Changing the interface of a minibinder against CysO-cysteine peptidase

The target is CysO-cysteine peptidase, and the sequence used here may be just one domain of it: MIIDRDIIEQMIAHAEQEAPIEACGYLAGIGGRVTRRYPLTNAEGREDHYTADPVEQFAVHKAVRQEGLEILAAYHSHPVTPARPSAEDIRLAHDPDLLYIIVSLAGEKKSVKGFYIREGEVSEEPLVVES

Its binding site centres on a helix that exposes nonpolar side chains next to positively charged ones, and extends over nearby strands, loops and another helix.

The starting binder is a three-helix protein of 66 residues: MSKEEEQMEKDIEKVVKQIMKYYESKYKDKDKAKEKTRELYDRILDRFDGKEARIVARVLDKVLGQ

Predicted complex (target, then binder):
């Protein structure tokens, strides 16, 4: 998955702004290249859990379709845990074609990693950052 | 039903099903999850336009039953 550097920085900033509450959003583009970010409201407002606002989710589907793009990834933050899917993340991840990106604020360096989750099996997908 | 409306219904259905899965995981009770999903959409229905609201109502009946 190829991602513009500005989008990586925007996800990190979103995670920092919302911490200790988990941030979430969608990423869109074409052909495995992410070019758009759609931040979403965490309707749960919790540090260890999120669910994106359903009206906002539908609005993103419309906007992405109108622009001729695809939703390629969903992201959420881990304010205090590593960039790895939790057991709950795995249980809720039912789209095998969606890349799940986790932005971790744990440790000295921020970490951004992507995963496919298929039938409960986690596979890390490298993120290629482009300027 | 137009192709645009069919696509809109599919998008709404995806989000409704995702919300159902969230509540099923949270409550571990399918009937409770249906109740919570319908309660949520009842609260937010006026945030949709008139065409969207009608499609939401149809999808809720289809996905939650009955």
């Amino acid at each position: 998955m190829i991602i513009d550097r500005d989008i990586i920085e925007q996800m990190i900033a979103h995670a920092e702004q919302e911490a200790p509450i988990e941030a979430c959003g969608y990423l869109a583009g074409i052909g495995g290249r992410v070019t758009r970010r759609y931040p979403l409201t965490n309707a749960e407002g919790r540090e260890d859990h999120y669910t994106a606002d359903p009206v906002e989710q539908f609005a993103v589907h419309k906007a992405v379709r109108q622009e001729g793009l695809e939703i390629l990834a969903a992201y959420h933050s881990h304010p205090v845990t590593p960039a790895r899917p939790s057991a709950e993340d795995i249980r809720l991840a039912h789209d095998p074609d969606l890349l799940y990106i986790i932005v971790s604020l744990a440790g000295e360096k921020k970490s951004v990693k992507g995963f496919y989750i298929r039938e409960g099996e986690v596979s890390e997908e490298p993120l290629v950052v482009e300027s | 039903m137009s192709k645009e409306e069919e696509q809109m219904e599919k998008d709404i259905e995806k989000v409704v099903k995702q919300i159902m899965k969230y509540y099923e995981s949270k409550y571990k009770d399918k009937d409770k999850a249906k109740e919570k999903t319908r309660e949520l959409y009842d609260r937010i229905l006026d945030r949709f336009d008139g065409k969207e609201a009608r499609i939401v109502a149809r999808v809720l009946d289809k996905v939650l039953g009955q």

Each variant is made from the best design so far, called the parent, and compared with it. Mutations are always in the binder. All structures and binding effects here come from computation rather than measurement.

The first variant changes Q to D at position 7 and S to Y at position 25, both in helix 1. Q7 rests against target R65, while S25 only grazes target R91 and L92. With these mutations in place, the binder is predicted to outbind the parent. D7 adds a salt bridge to R65, and Y25 lies against target E88, R91 and L92. Either charge pairing or extra buried surface could explain the gain, and both mutations carry forward.

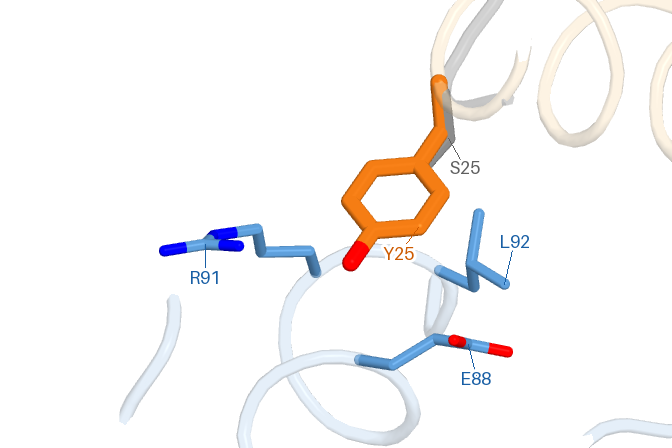
S to Y at position 25 beside target E88, R91 and L92, with the old side chain gray, the new one orange and target residues blue. These views use one predicted model apiece and draw its polar contacts as dashes; the discussion ignores those that don't recur across predictions.

Next come V to F at position 15 and E to D at position 52. V15, in helix 1, touches target P54 and Q57, and E52, in helix 3, touches target F58 and pairs with K62. Predicted affinity goes down, so the parent stays. F15 meets target Q57, F58 and H61 but leaves P54. D52 loses the salt bridge, probably because aspartate is one carbon shorter.

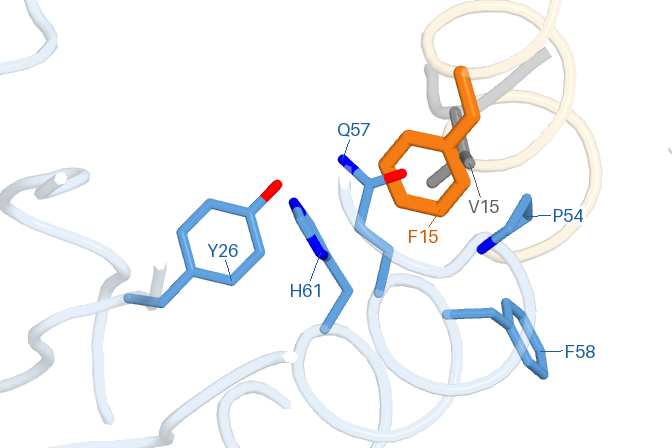
V to F at position 15, with target P54, Q57, F58 and H61.

Another variant combines Y to S at position 25 with F to Y at position 48. Y25 covers target E88, R91 and L92, and F48, in a loop, sits on target V55 and F58. This binder likely ranks far below the parent in predicted binding. It cannot be placed reliably on the target, so its contacts are unknown, though losing a ring and bringing a hydroxyl to a nonpolar patch could both hurt.

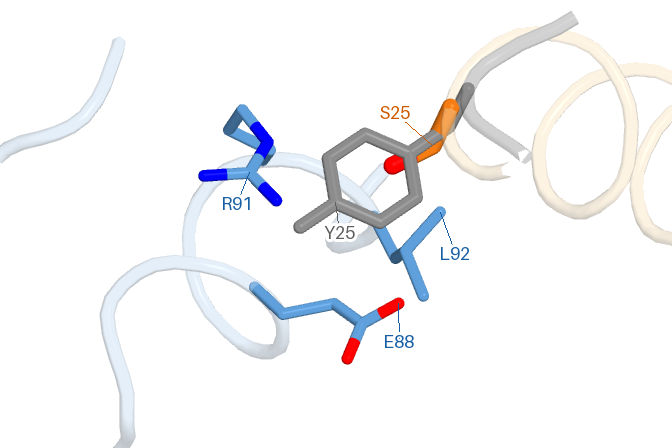
Y to S at position 25, with target E88, R91 and L92.

V to H at position 15 is then tried with L to F at position 40. V15 contacts target P54 and Q57, while L40, in helix 2, only brushes P54. With these in place, the modelled binder appears to underperform the parent badly. No dependable complex emerges, but polar histidine may be costly to bury where valine sat.

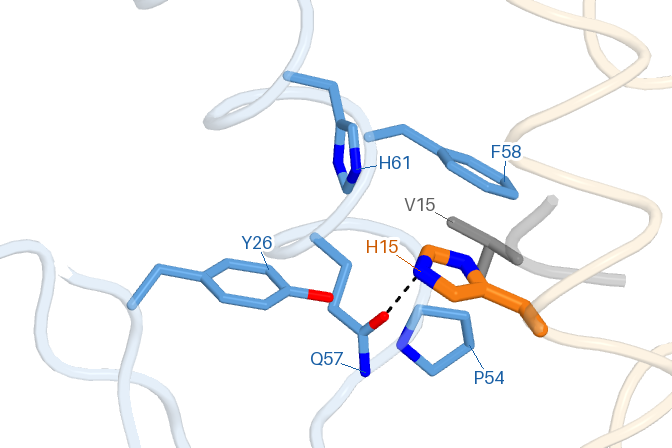
V to H at position 15, with target P54, Q57, F58 and H61.

The next pair is D to I at position 7 and F to Y at position 48. D7 pairs with target R65, and F48 lies on target V55 and F58. Predicted affinity falls sharply, and the binding geometry is uncertain. Isoleucine cannot form a salt bridge, and a second setback involving Y48 casts suspicion on its hydroxyl without isolating it.

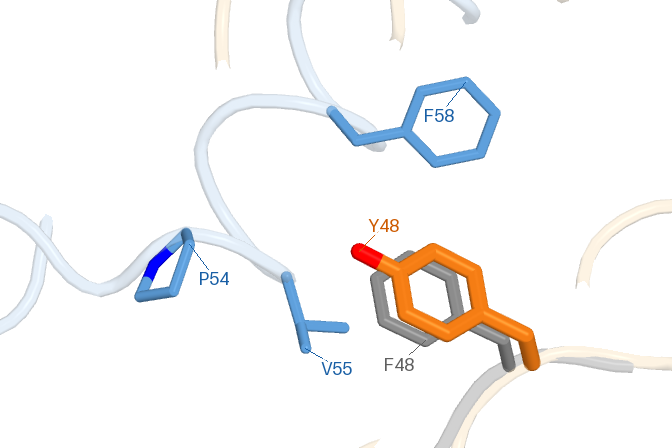
F to Y at position 48, with target P54, V55 and F58.

Q to N at position 18 accompanies I to W at position 44. Q18, in helix 1, touches target H94, and I44, in helix 2, fits against target P54 and V55. This variant is expected to rank far below the parent as a binder. There is no trustworthy arrangement to inspect, but tryptophan may be too bulky, or asparagine too short to reach H94.

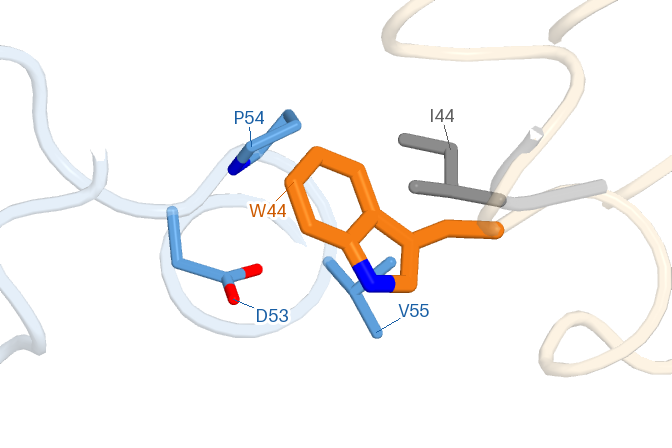
I to W at position 44, with target D53, P54 and V55.

Now V changes to I at position 15, and K to R at position 26. V15 touches target P54 and Q57, while K26 pairs with target E44 near the like-charged R46. With both in place, the binder is predicted to outbind the parent. I15 keeps valine's contacts and adds target F58 and H61, whereas R26 has the same partners as lysine. Fuller packing by one extra carbon is the likelier explanation, and both mutations enter the parent.

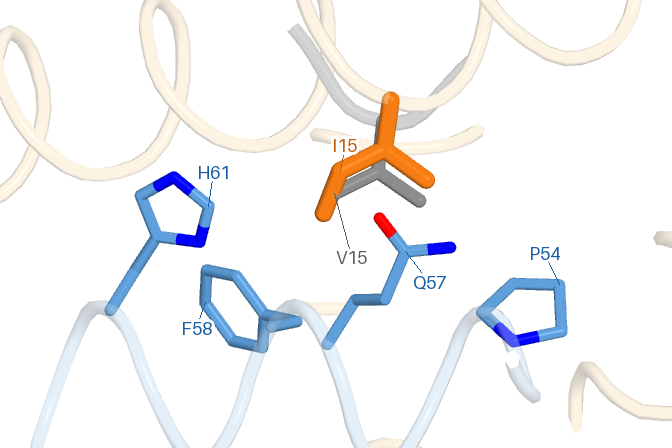
V to I at position 15, with target P54, Q57, F58 and H61.

The following variant has Y to Q at position 22 and L to F at position 40. In this parent, Y22 leans on target H49 and L40 skims target P54. Computed affinity drops steeply. Q22 hydrogen bonds to target T51 and touches L92, and F40 meets P54, but binder K21 loses its bond to the target A93 backbone and binder I44 leaves target V55. The new contacts may not repay those losses.

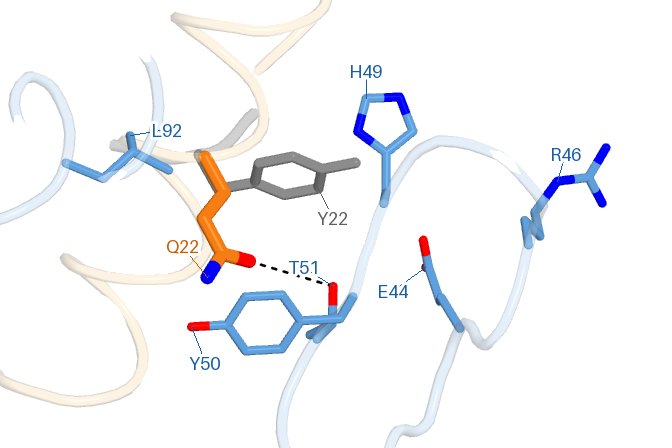
Y to Q at position 22, with target E44, H49, T51 and L92.

I to F at position 15 is paired with Y to S at position 25. I15 touches target P54, Q57, F58 and H61, and Y25 covers target E88, R91 and L92. The binder likely ranks far below the parent in predicted affinity. F15 again gives up P54, and S25 scarcely reaches R91, so packing probably suffers in two places.

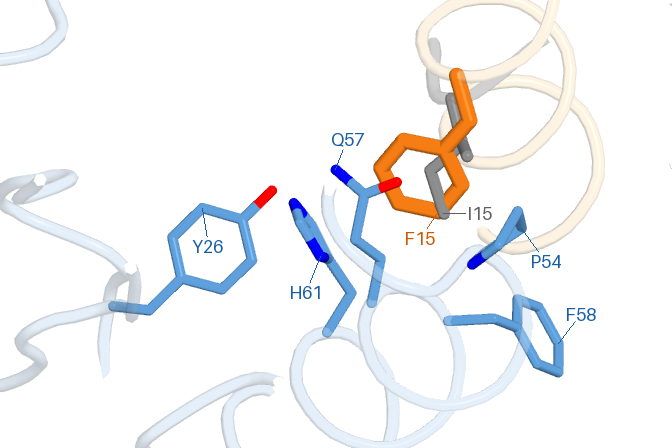
I to F at position 15, with target P54, Q57, F58 and H61.

Next are M to V at position 8 and Y to E at position 41. M8, in helix 1, rests on target F58, and Y41, in helix 2, on target P54. With these in place, the modelled binder appears to underperform the parent by a wide margin. V8 touches target R65 instead of F58, E41 finds no stable partner, and binder I15 leaves P54. Uncovering this nonpolar surface is a plausible cause.

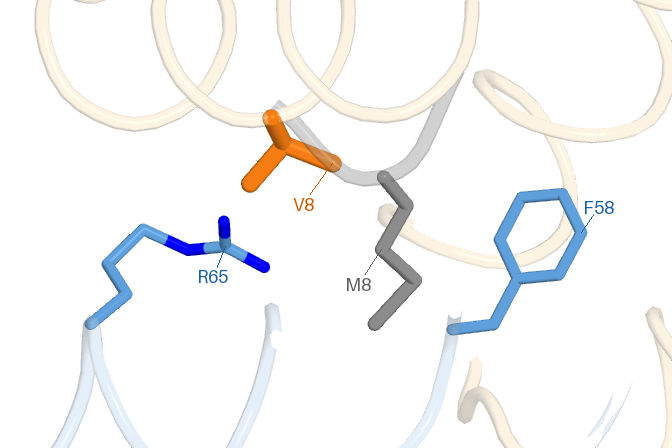
M to V at position 8, with target F58 and R65.

Y to L at position 41 comes with E to L at position 52. Y41 touches target P54, while E52 touches target F58 and pairs with K62. Predicted affinity is far lower. The leucines still reach P54 and F58, but the K62 salt bridge disappears, as do the contacts of binder K14 with target D95 and binder F48 with F58. Nonpolar contact alone may be insufficient at position 52.

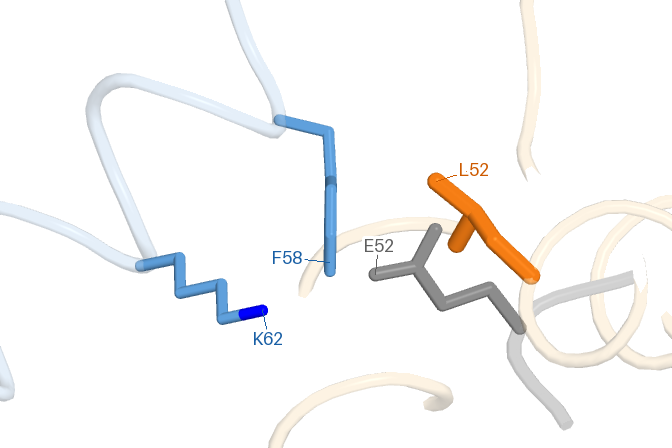
E to L at position 52, with target F58 and K62.

Another variant carries D to W at position 7 and L to F at position 40. D7 pairs with target R65, and L40 hardly meets target P54. It is expected to rank below the parent as a binder. W7 lies along target K62 and R65, and F40 touches target A43 and P54. The added packing may not offset the salt bridges lost by binder positions 7 and 14.

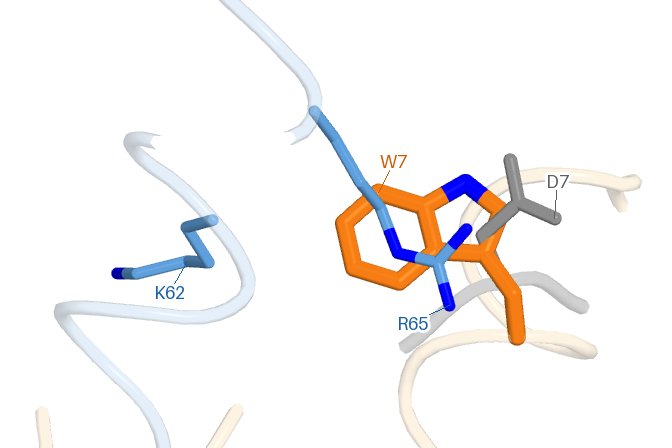
D to W at position 7, with target K62 and R65.

M to Y at position 8 is then combined with K to L at position 14. M8 touches target F58, and K14 pairs with target D95. With these in place, the binder is predicted to outbind the parent. Y8 spans target F58 and K62, L14 only grazes target H61 and H94, and binder Q18 gains a hydrogen bond to H94. Broader packing and the new bond may outweigh the lost salt bridge. This variant becomes the parent.

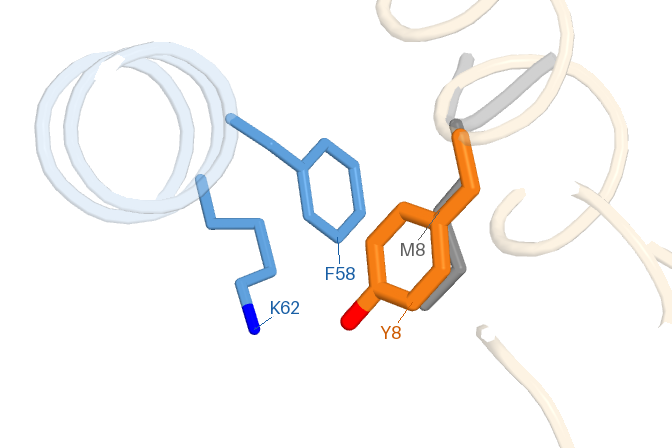
M to Y at position 8, with target F58 and K62.

The next mutations are Y to L at position 8 and K to M at position 21. Y8 contacts target F58 and K62, while K21 touches target L92 and hydrogen bonds to the backbone of R91 and A93. Computed affinity goes down. L8 keeps the same partners, and M21 touches target L92 and H94. Methionine lacks lysine's hydrogen-bonding amino group, which may account for the decline.

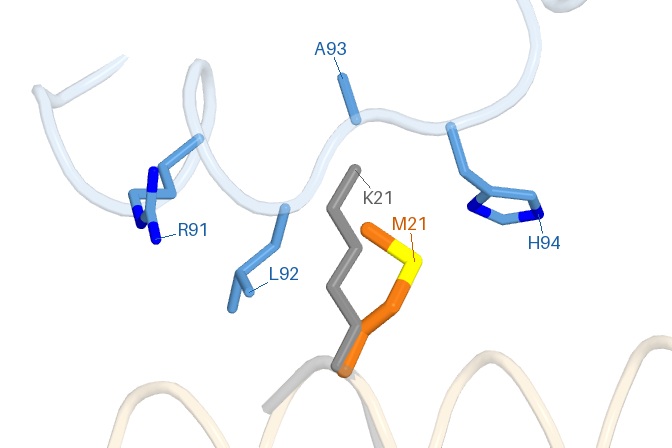
K to M at position 21, with target R91, L92, A93 and H94.

I to K at position 44 and F to Q at position 48 replace residues that together cover target P54, V55 and F58. The binder likely ranks far below the parent in predicted binding. Its position on the target is unresolved, but charged and polar groups would presumably shed water on this nonpolar patch for little return.

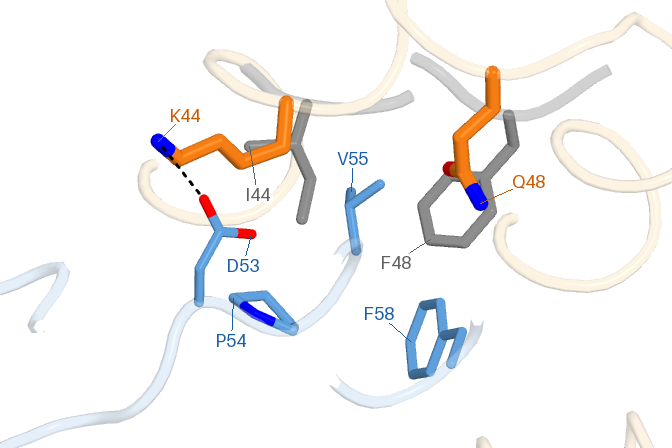
I to K at position 44 and F to Q at position 48, with target D53, P54, V55 and F58.

Y to D at position 8 is tried with D to T at position 11. Y8 touches target F58 and K62, while D11 touches target F58 and H61 and pairs with R65. With both in place, the modelled binder appears to roughly match the parent, which is retained. D8 still touches F58 and forms salt bridges with K62 and R65. T11 keeps its packing and hydrogen bonds to R65, and binder E4 pairs with K62. New charge pairs seem to compensate for what is removed.

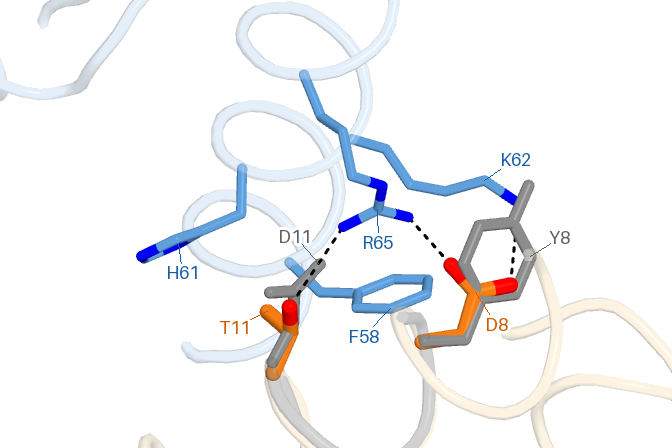
Y to D at position 8 and D to T at position 11, with target F58, H61, K62 and R65.

D to E at position 7 is combined with Q to T at position 18. D7 pairs with target R65, and Q18 touches and hydrogen bonds to target H94. Predicted affinity falls sharply. E7 keeps the salt bridge, while T18 touches H94 without the hydrogen bond. That loss may contribute, but the contacts do not fully explain so large a drop.

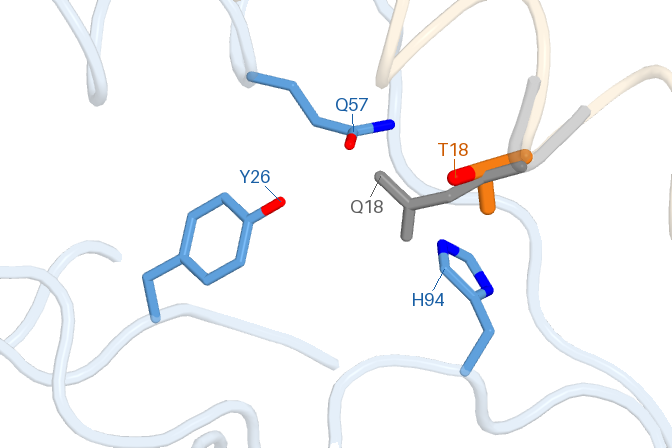
Q to T at position 18, with target Y26, Q57 and H94.

The best design carries D7, Y8, L14, I15, Y25 and R26, and is predicted to bind far better than the start, with a confidently modelled interface. Its sequence is: MSKEEEDYEKDIELIVKQIMKYYEYRYKDKDKAKEKTRELYDRILDRFDGKEARIVARVLDKVLGQ

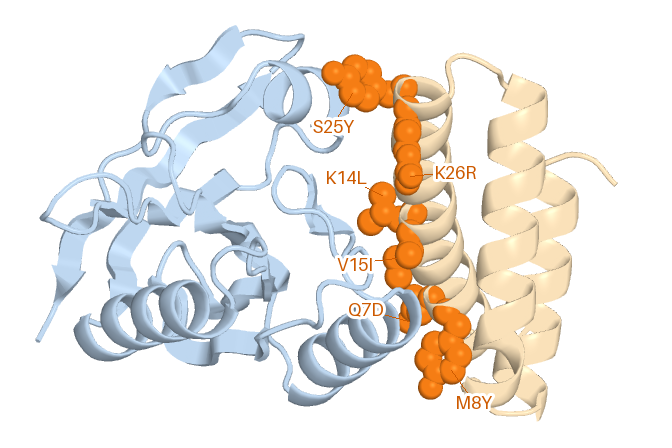
The final complex, with the target pale blue, the binder pale orange and side chains that differ from the start as orange spheres.

Because the mutations come in pairs, preferences at single positions remain inferences. The predictions favor close nonpolar packing over target P54, V55 and F58, supplied by binder I12, I15, I19, Y41, I44 and F48. Position 15 seems to suit a medium, branched side chain. Position 8 accepts tyrosine, or aspartate when position 11 is threonine.

Around this core, they favor complementary charges: binder D7 and D11 facing target R65, binder E52 facing target K62, and binder R26 and R47 facing target E44 and D53. Along target residues 88 to 94, they favor aromatic packing from binder Y22 and Y25 and long hydrogen-bonding side chains at positions 18 and 21.

The predictions argue against rings at positions 15 and 40, very bulky or charged residues at 44, and polar groups at 48. They also discourage shrinking binder Y25 or giving up the salt bridges at positions 7 and 52.